The site on the PARP catalytic domain-containing protein from Paenibacillus poses a problem of mixed chemistry. Aromatic and aliphatic side chains lie among many glutamates, so a binder has to cover greasy surface while leaving nearby carboxylates with water or a polar partner. The binder here is a nanobody of 122 residues, numbered sequentially along the chain, as is the target. All structures and binding outcomes below come from a structure prediction model, and none has been measured in an assay.

Target sequence: MNWYHGTSKTNKEMILKTRFHTSLGIWGDGVYFSSSRDGASLFGGSIIQAHIPAAEMKHIDFKCWEVEHPNEETWPEMVKEFNCKAIAIHYPSGEIELCVFDPDVIRQINLSVTEGG

Starting nanobody: QVQLQESGGGSVQAGGSLKLSCAASGRTFSNLSMGWFRQAPGQDREFVATIFTDGITNYADSVKGRFTISRDNAKNTGYLQMNSLKPEDTAVYYCAASYARVVRRESDFQYWGQGTQVTVSS

Computed backbone of the complex, before any changes:
Amino acid sequence: MNWYHGTSKTNKEMILKTRFHTSLGIWGDGVYFSSSRDGASLFGGSIIQAHIPAAEMKHIDFKCWEVEHPNEETWPEMVKEFNCKAIAIHYPSGEIELCVFDPDVIRQINLSVTEGG
Amino acid sequence: QVQLQESGGGSVQAGGSLKLSCAASGRTFSNLSMGWFRQAPGQDREFVATIFTDGITNYADSVKGRFTISRDNAKNTGYLQMNSLKPEDTAVYYCAASYARVVRRESDFQYWGQGTQVTVSS
Repeated sequence: MNWYHGTSKTNKEMILKTRFHTSLGIWGDGVYFSSSRDGASLFGGSIIQAHIPAAEMKHIDFKCWEVEHPNEETWPEMVKEFNCKAIAIHYPSGEIELCVFDPDVIRQINLSVTEGG
Repeated sequence: QVQLQESGGGSVQAGGSLKLSCAASGRTFSNLSMGWFRQAPGQDREFVATIFTDGITNYADSVKGRFTISRDNAKNTGYLQMNSLKPEDTAVYYCAASYARVVRRESDFQYWGQGTQVTVSS
């Protein structure tokens, strides 16, 4: 499955030269991806397409998760208990949000080292 | 449980301005993406604007340059500044919120306010 990260042209160039860096989100400190290229583009027009091995992921049904875990401030701690490298959150709209805790599992698919803006 | 309450609606002449507010309670507002939708009589509810938790904004083409979405996380409140109002902006305006990072469509939002009426007369 392909995962998309939308960002600025400058930040994309920096990531391609070095590595992804984690940032804090509602699911914790991780690299955040969308299952949707169009969705990822809402964060920036420069898209990085990546592959994360399915074996490294735990899947969460958001509707069920929200009922079981009504305080979102606890979510980063609760997902750490899965001992997984990434989580995939399935929202009711069909959007899947990926939070990768260990950037070393990210594999870029067939992208050049540089891409014209 | 996120509860959203709109305010600031009313009647205004074409070319005028209004500022809508959306007060959130029950959860930490800074964890939510927020949006505004509107529904005119006999029409489907349509997207107006979104603001993500990191401050990135997106607008419908029909309101770009006239409307500005913003948020004040310390007050648990989102805003929609509406300038250069036209009669076609007449609608009930709804605020909406979601924990999803990627939000654009009506179906992406889990929580909705009750709406506030905006009427723009010629």

At the start, the binder's CDR1 meets target E72 and E73, and its CDR2 lies against the helical L42 and F43. CDR3 spans the ground from target F62 and W75 across the strand residues Y91, E95 and E97 to G39. Each candidate is made from, and compared with, the best design so far, called the template. Mutations always refer to the nanobody.

The first candidate carries S107->A and Q110->L in CDR3. S107 only grazes target S93, and Q110 skims F62, Y91 and P92. The modelled interface improves. A107 settles against S93, and L110 rests on F62 and P92, rings that plausibly suit a hydrocarbon better than an amide. The credit cannot be divided, and both mutations enter the template.

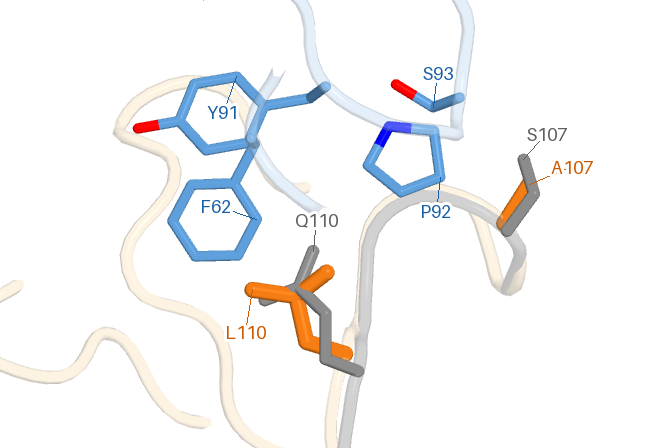
Q110->L and S107->A near target F62, Y91, P92 and S93, with old side chains gray, new ones orange and target residues blue. Only one of the repeated predictions is pictured each time, with dashes for its possible hydrogen bonds; a bond that most other predictions lack is treated as absent in the text.

A100->F enlarges a CDR3 residue whose methyl group touches target Y91. The result is a large predicted loss. The ring keeps Y91 and reaches E95 and E97, while binder V102 shifts from E95 to F43. A likely cost is covering carboxylates with a group that cannot hydrogen bond to them.

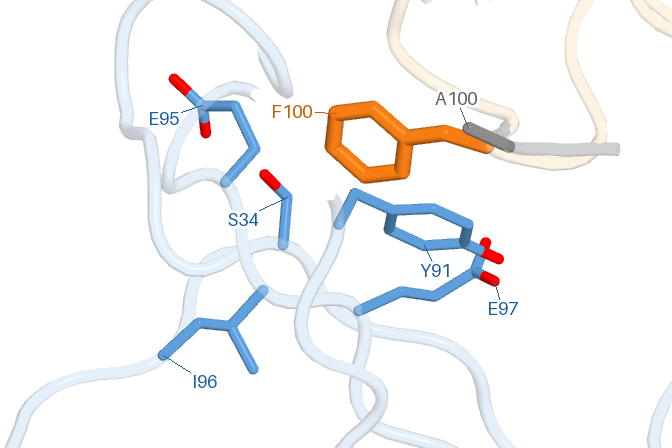
A100->F beside target Y91, E95 and E97.

Y99->D and Y111->F alter two CDR3 tyrosines. Y99 lies against target I26, F62, E72 and W75 and hydrogen bonds to E72, while Y111 touches and hydrogen bonds to E66. This candidate ranks far lower, and the model cannot place it reliably. Aspartate would bring negative charge toward E72 and phenylalanine lacks the hydroxyl for E66, so either could contribute.

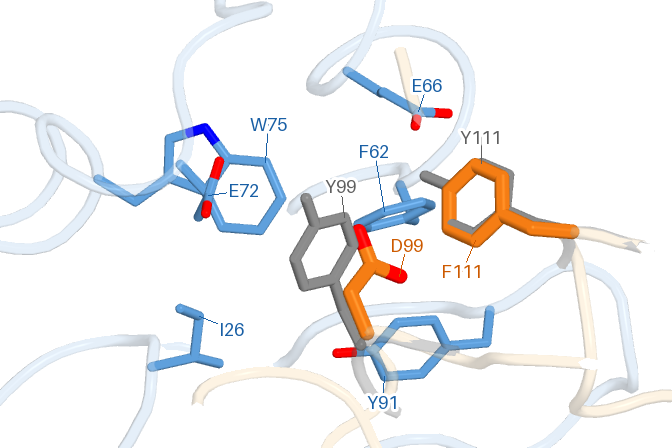
Y99->D and Y111->F, overlaid on the template's pose near target I26, F62, E66, E72 and W75.

Next come T28->K in CDR1, where threonine hydrogen bonds to target E73, and V103->Y in CDR3, where valine brushes L42. The modelled interface deteriorates sharply. K28 forms a salt bridge with E73 and a backbone hydrogen bond to E72, but Y103 hardly engages L42, and binder Y99 loses its hydrogen bond to E72. That loss may matter, though neither mutation can be singled out.

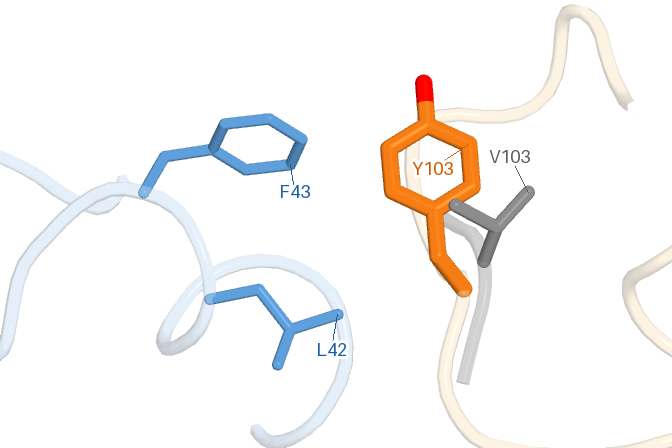
V103->Y beside target L42 and F43.

V102->A, R104->L and L110->D arrive together in CDR3. The old residues contact target G39 and E95, L42, and F62 and P92, respectively. The candidate comes out far behind in the prediction. A102 touches G39 and F43 and L104 stays on L42, but D110 has little hold on F62 and P92. A carboxylate is a poor match for those rings, which may be part of the cost.

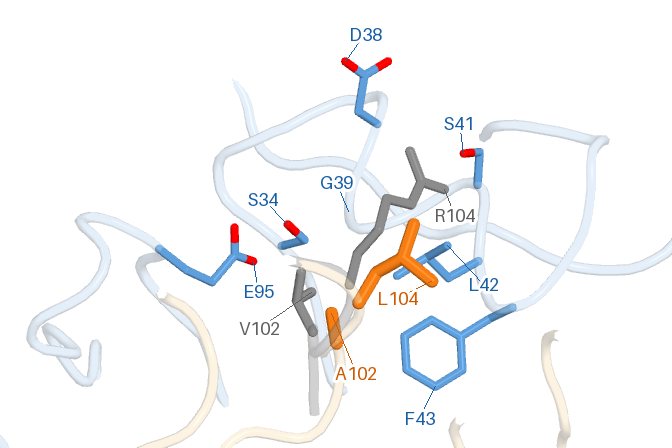
V102->A and R104->L near target G39, L42, F43 and E95.

Another combination joins I56->L in CDR2 with Y99->A and L110->R in CDR3. In the template, I56 just reaches target L42, Y99 sits among I26, F62, E72 and W75, and L110 covers F62 and P92. A large predicted loss follows, with no dependable binding geometry. Stripping the ring from position 99 is a plausible cause, confounded by the other changes.

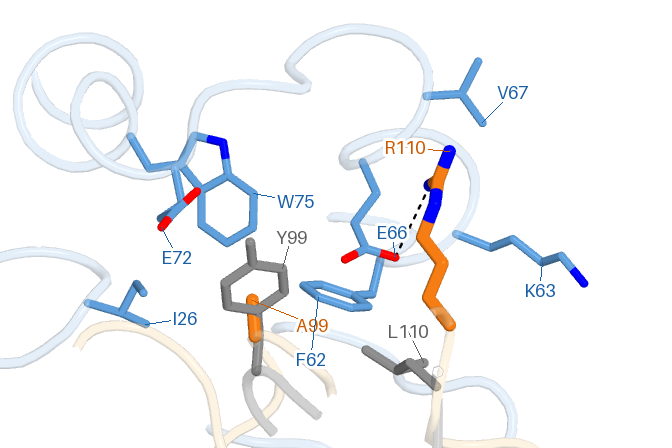
Y99->A and L110->R near target I26, F62, E66, E72 and W75.

Y99->E changes only the tyrosine that contacts target I26, F62 and W75 and hydrogen bonds to E72. The candidate ranks far lower, and its placement is again uncertain. This time position 99 is sufficient to account for the result. Glutamate probably gives up the aromatic packing while also repelling E72.

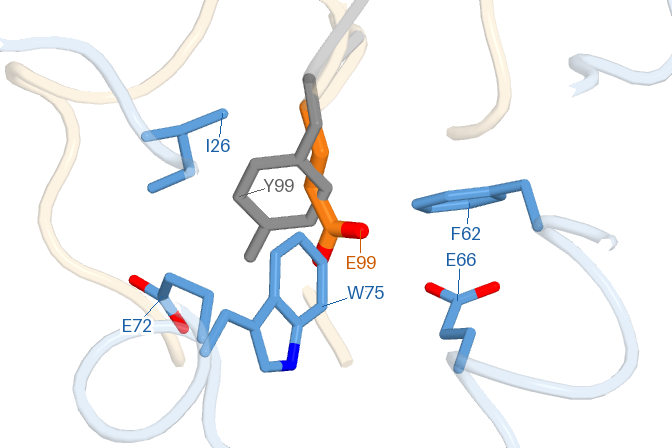
Y99->E, overlaid on the template's pose among target I26, F62, E66, E72 and W75.

In CDR2, F52->L replaces a ring that leans on target L42. This is a predicted gain, and L52 joins the template. The leucine contacts F43 instead. Trading one hydrophobic neighbor for another explains little, although a smaller side chain may be easier to accommodate beside this helix.

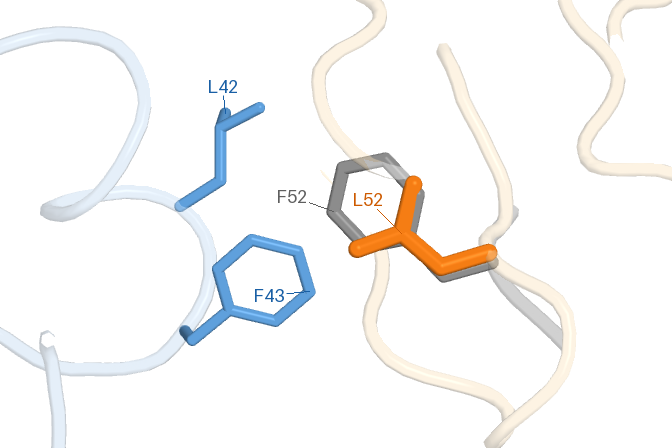
F52->L beside target L42 and F43.

A100->Y returns to the alanine resting on target Y91. The candidate comes out behind in the prediction. Y100 contacts Y91, E95 and E97 and hydrogen bonds to S34 and E95, while binder V102 moves off E95 and R104 gains a hydrogen bond to S36. The hydroxyl may explain why the setback is milder than with phenylalanine, but the added contacts do not yield a net benefit here.

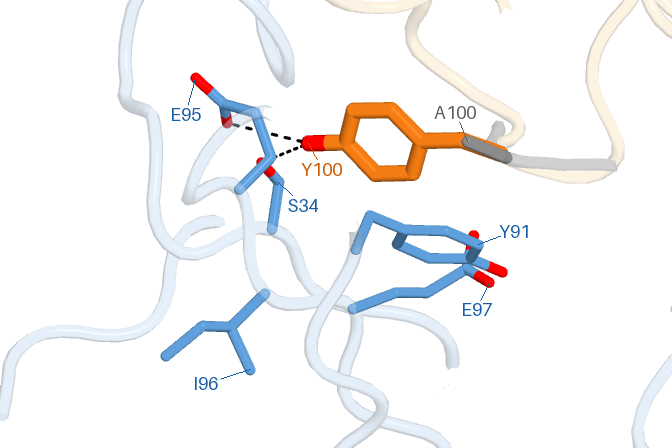
A100->Y near target S34, Y91, E95 and E97.

The next candidate combines A100->Y with R27->S in CDR1 and V103->A in CDR3. A100 touches target Y91, V103 grazes L42, and R27 lies against E72, forming a salt bridge to it and a hydrogen bond to the P70 backbone. The modelled interface improves, and all three mutations are kept. Y100 makes the same contacts as before, S27 hydrogen bonds to E72, and A103 remains marginal at L42. Since the tyrosine alone ranks lower, one or both smaller residues must matter, perhaps by letting the loops settle around the new ring.

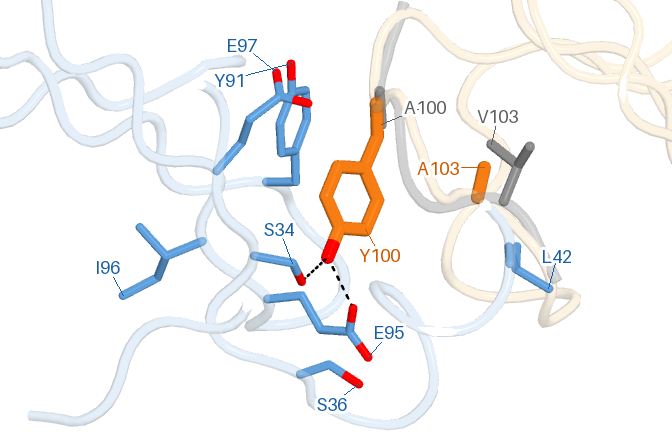
A100->Y and V103->A near target S34, L42, Y91, E95 and E97.

V102->Y changes a CDR3 valine that now touches target G39 and F43. The candidate ranks higher and becomes the template. Y102 lies against F33, S34, G39, A40 and F43 and hydrogen bonds to the backbone of Y32 and F33, although binder R101 lets go of E97. The ring appears to fill space between strand and helix that valine cannot reach, with backbone partners for its hydroxyl.

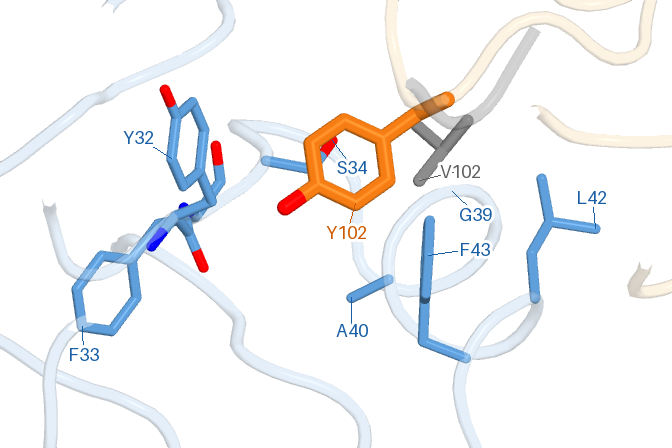
V102->Y among target Y32, F33, S34, G39, A40 and F43.

L52->G removes the CDR2 side chain that now contacts both target L42 and F43. The prediction is essentially unchanged, and the template keeps leucine. G52 has no persistent contact, while binder R101 regains E97. The earlier gain at position 52 may therefore owe more to losing phenylalanine than to anything leucine touches.

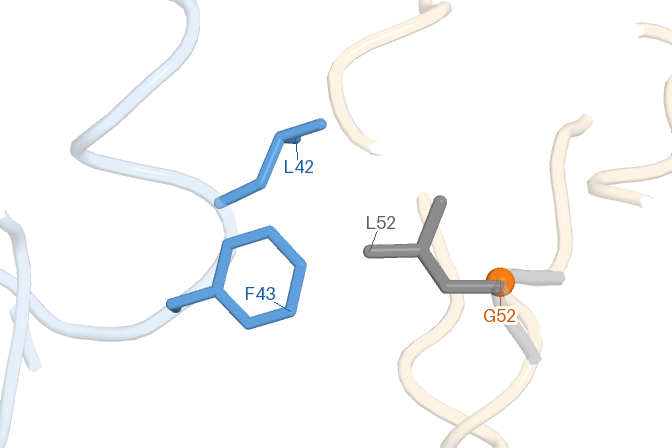
L52->G beside target L42 and F43.

R101->L and D108->S each remove a CDR3 charge. R101 lies along target Y32 and F43, and D108 hydrogen bonds to S93 while sitting near the like charge of E95. The modelled interface deteriorates badly. L101 retains both aromatic neighbors and S108 hydrogen bonds to E95, but binder R104 loses its links to S36, G39 and E95. Disturbing that arginine may outweigh any relief of repulsion.

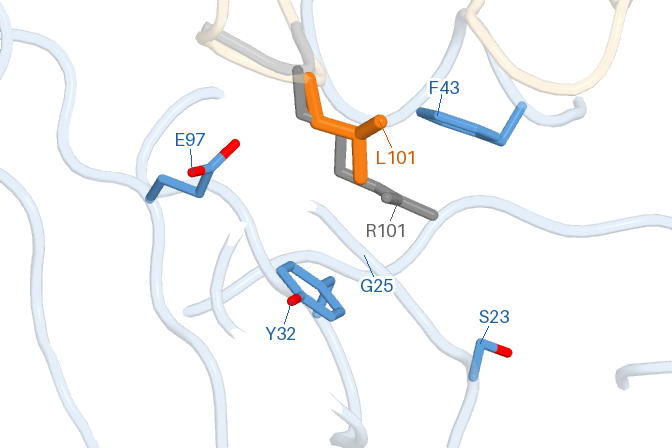
R101->L near target Y32, F43 and E97.

R104->D reverses the charge of a CDR3 residue that hydrogen bonds to target S36, touches D38, G39 and L42, and forms a salt bridge with E95. It brings a predicted loss. D104 keeps only the L42 contact. Aspartate is probably too short to span this patch and is ill suited to the neighborhood of D38 and E95.

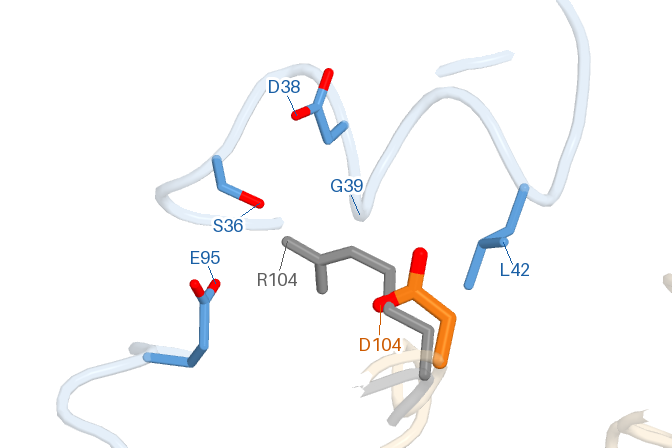
R104->D near target S36, D38, G39, L42 and E95.

Y100->R replaces the ring that covers target Y91, E95 and E97 and hydrogen bonds to E95. The candidate falls far behind in the prediction. R100 stays on Y91, hydrogen bonds to S93 and forms a salt bridge with E95, yet binder Y102 loses its bond to the F33 backbone and R104 loses S36 and D38. Matching the charge seems not to compensate for unsettling the rest of the loop.

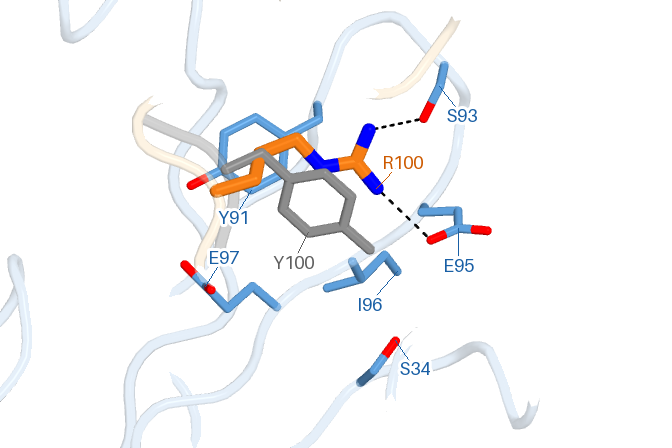
Y100->R near target Y91, S93, E95 and E97.

L52->S, Y102->I and R104->P are applied together. L52 contacts target L42 and F43, Y102 sits between the F33 strand and the G39 helix, and R104 links S36, D38, G39, L42 and E95. The candidate ranks much lower. S52 makes no lasting contact, I102 touches only L42 and F43, and P104 only L42. Given that glycine is tolerated at 52, the lost CDR3 contacts are the likelier cause.

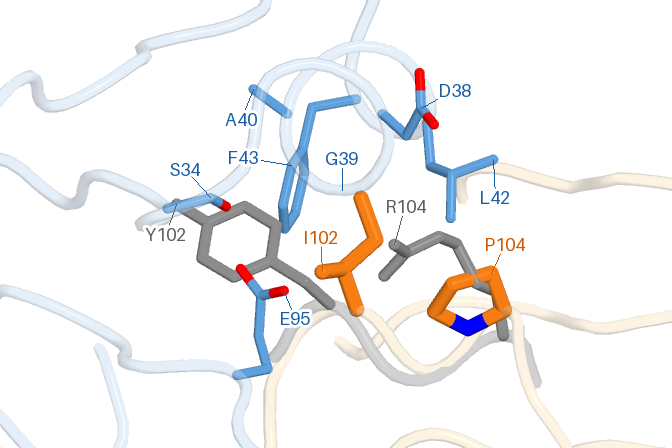
Y102->I and R104->P near target S34, D38, G39, L42, F43 and E95.

L52->F, N58->F and Y99->W add aromatic bulk to CDR2 and CDR3. L52 touches target L42 and F43, N58 skims L42, and Y99 lies among I26, F62, E72 and W75, hydrogen bonded to E72. The modelled interface deteriorates. F52 keeps leucine's neighbors, F58 meets L42, and W99 preserves the packing, but both position 99 and binder N31 lose hydrogen bonds to E72. Those losses or the returning F52 could be responsible.

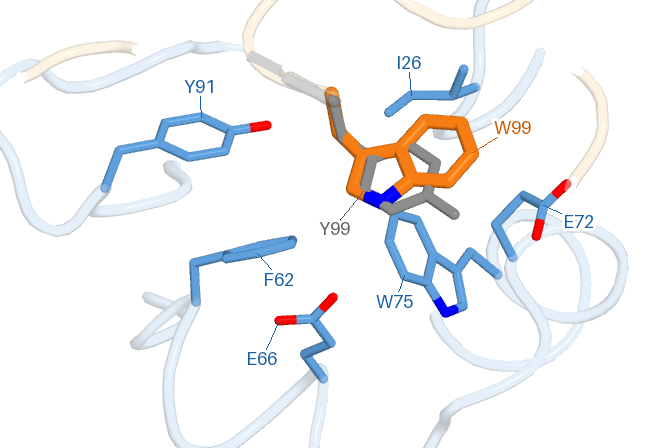
Y99->W among target I26, F62, E72 and W75.

D108->Q alters only the CDR3 aspartate that hydrogen bonds to target S93 and lies close to E95. The predicted loss is large. Q108 hydrogen bonds to E95 instead, and binder R104 comes away from S36, D38 and G39. R104 also shifts in the candidate carrying S108, suggesting that the aspartate helps position it despite the nearby like charge.

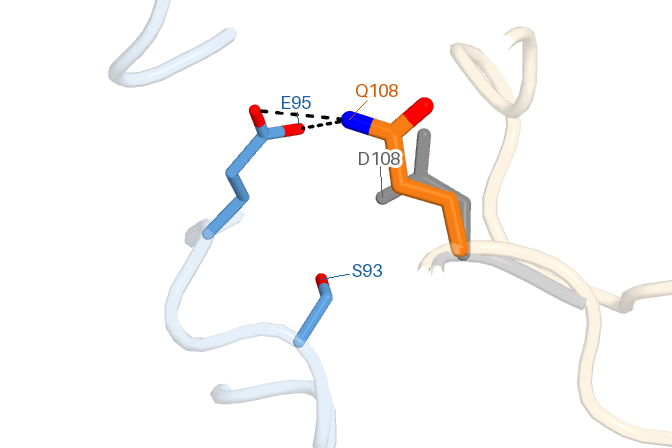
D108->Q beside target S93 and E95.

R101->M and Y102->D change adjacent CDR3 residues. R101 rests on target Y32 and F43, while Y102 contacts F33, S34, G39, A40 and F43 and bonds to the strand backbone. The candidate ranks far lower, and the model finds no convincing way to seat it. A short, charged aspartate probably cannot fill the tyrosine's space, though the methionine may contribute too.

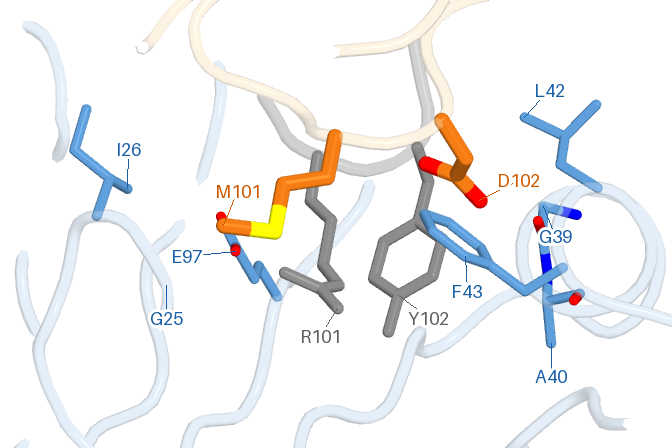
Y102->D and R101->M, overlaid on the template's pose near target G39, A40, F43 and E97.

The best design overall is the template established by V102->Y, carrying R27->S, F52->L, A100->Y, V102->Y, V103->A, S107->A and Q110->L. It ranks far above the starting nanobody, and its interface is predicted with confidence.

Final nanobody: QVQLQESGGGSVQAGGSLKLSCAASGSTFSNLSMGWFRQAPGQDREFVATILTDGITNYADSVKGRFTISRDNAKNTGYLQMNSLKPEDTAVYYCAASYYRYARREADFLYWGQGTQVTVSS

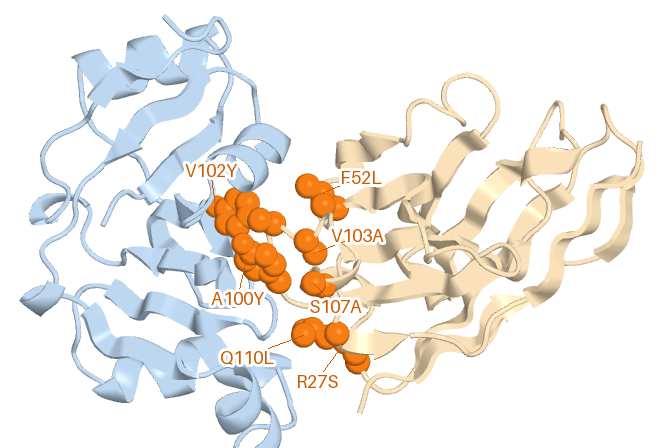
The final complex, with the target pale blue, the binder pale orange and side chains that differ from the start as orange spheres.

Against this target, the predictions favor an interface carried by CDR3, with tyrosines that combine packing and hydrogen bonding. Binder Y99 suits the patch of target I26, F62, W75 and E72, and Y102 suits the space between F33 and G39. Y100, over Y91 and E95, is favored only in the company of the smaller S27 and A103. A long, positive side chain at 104 reaches target S36 and E95, and an aspartate at 108 meets S93 and appears to support that arginine.

On evidence from combined mutations, the predictions also favor nonpolar A107 and L110 by target S93, F62 and P92, and keeping R101 and Y111. Polar CDR1 residues serve E72 and E73, while position 52 does as well with glycine as with leucine. They disfavor acids at 99 and 104, and probably at 102 and 110, as well as phenylalanine or arginine at 100. A new salt bridge or the removal of a like-charge pair brings no predicted gain here when neighboring residues lose their hydrogen bonds in exchange.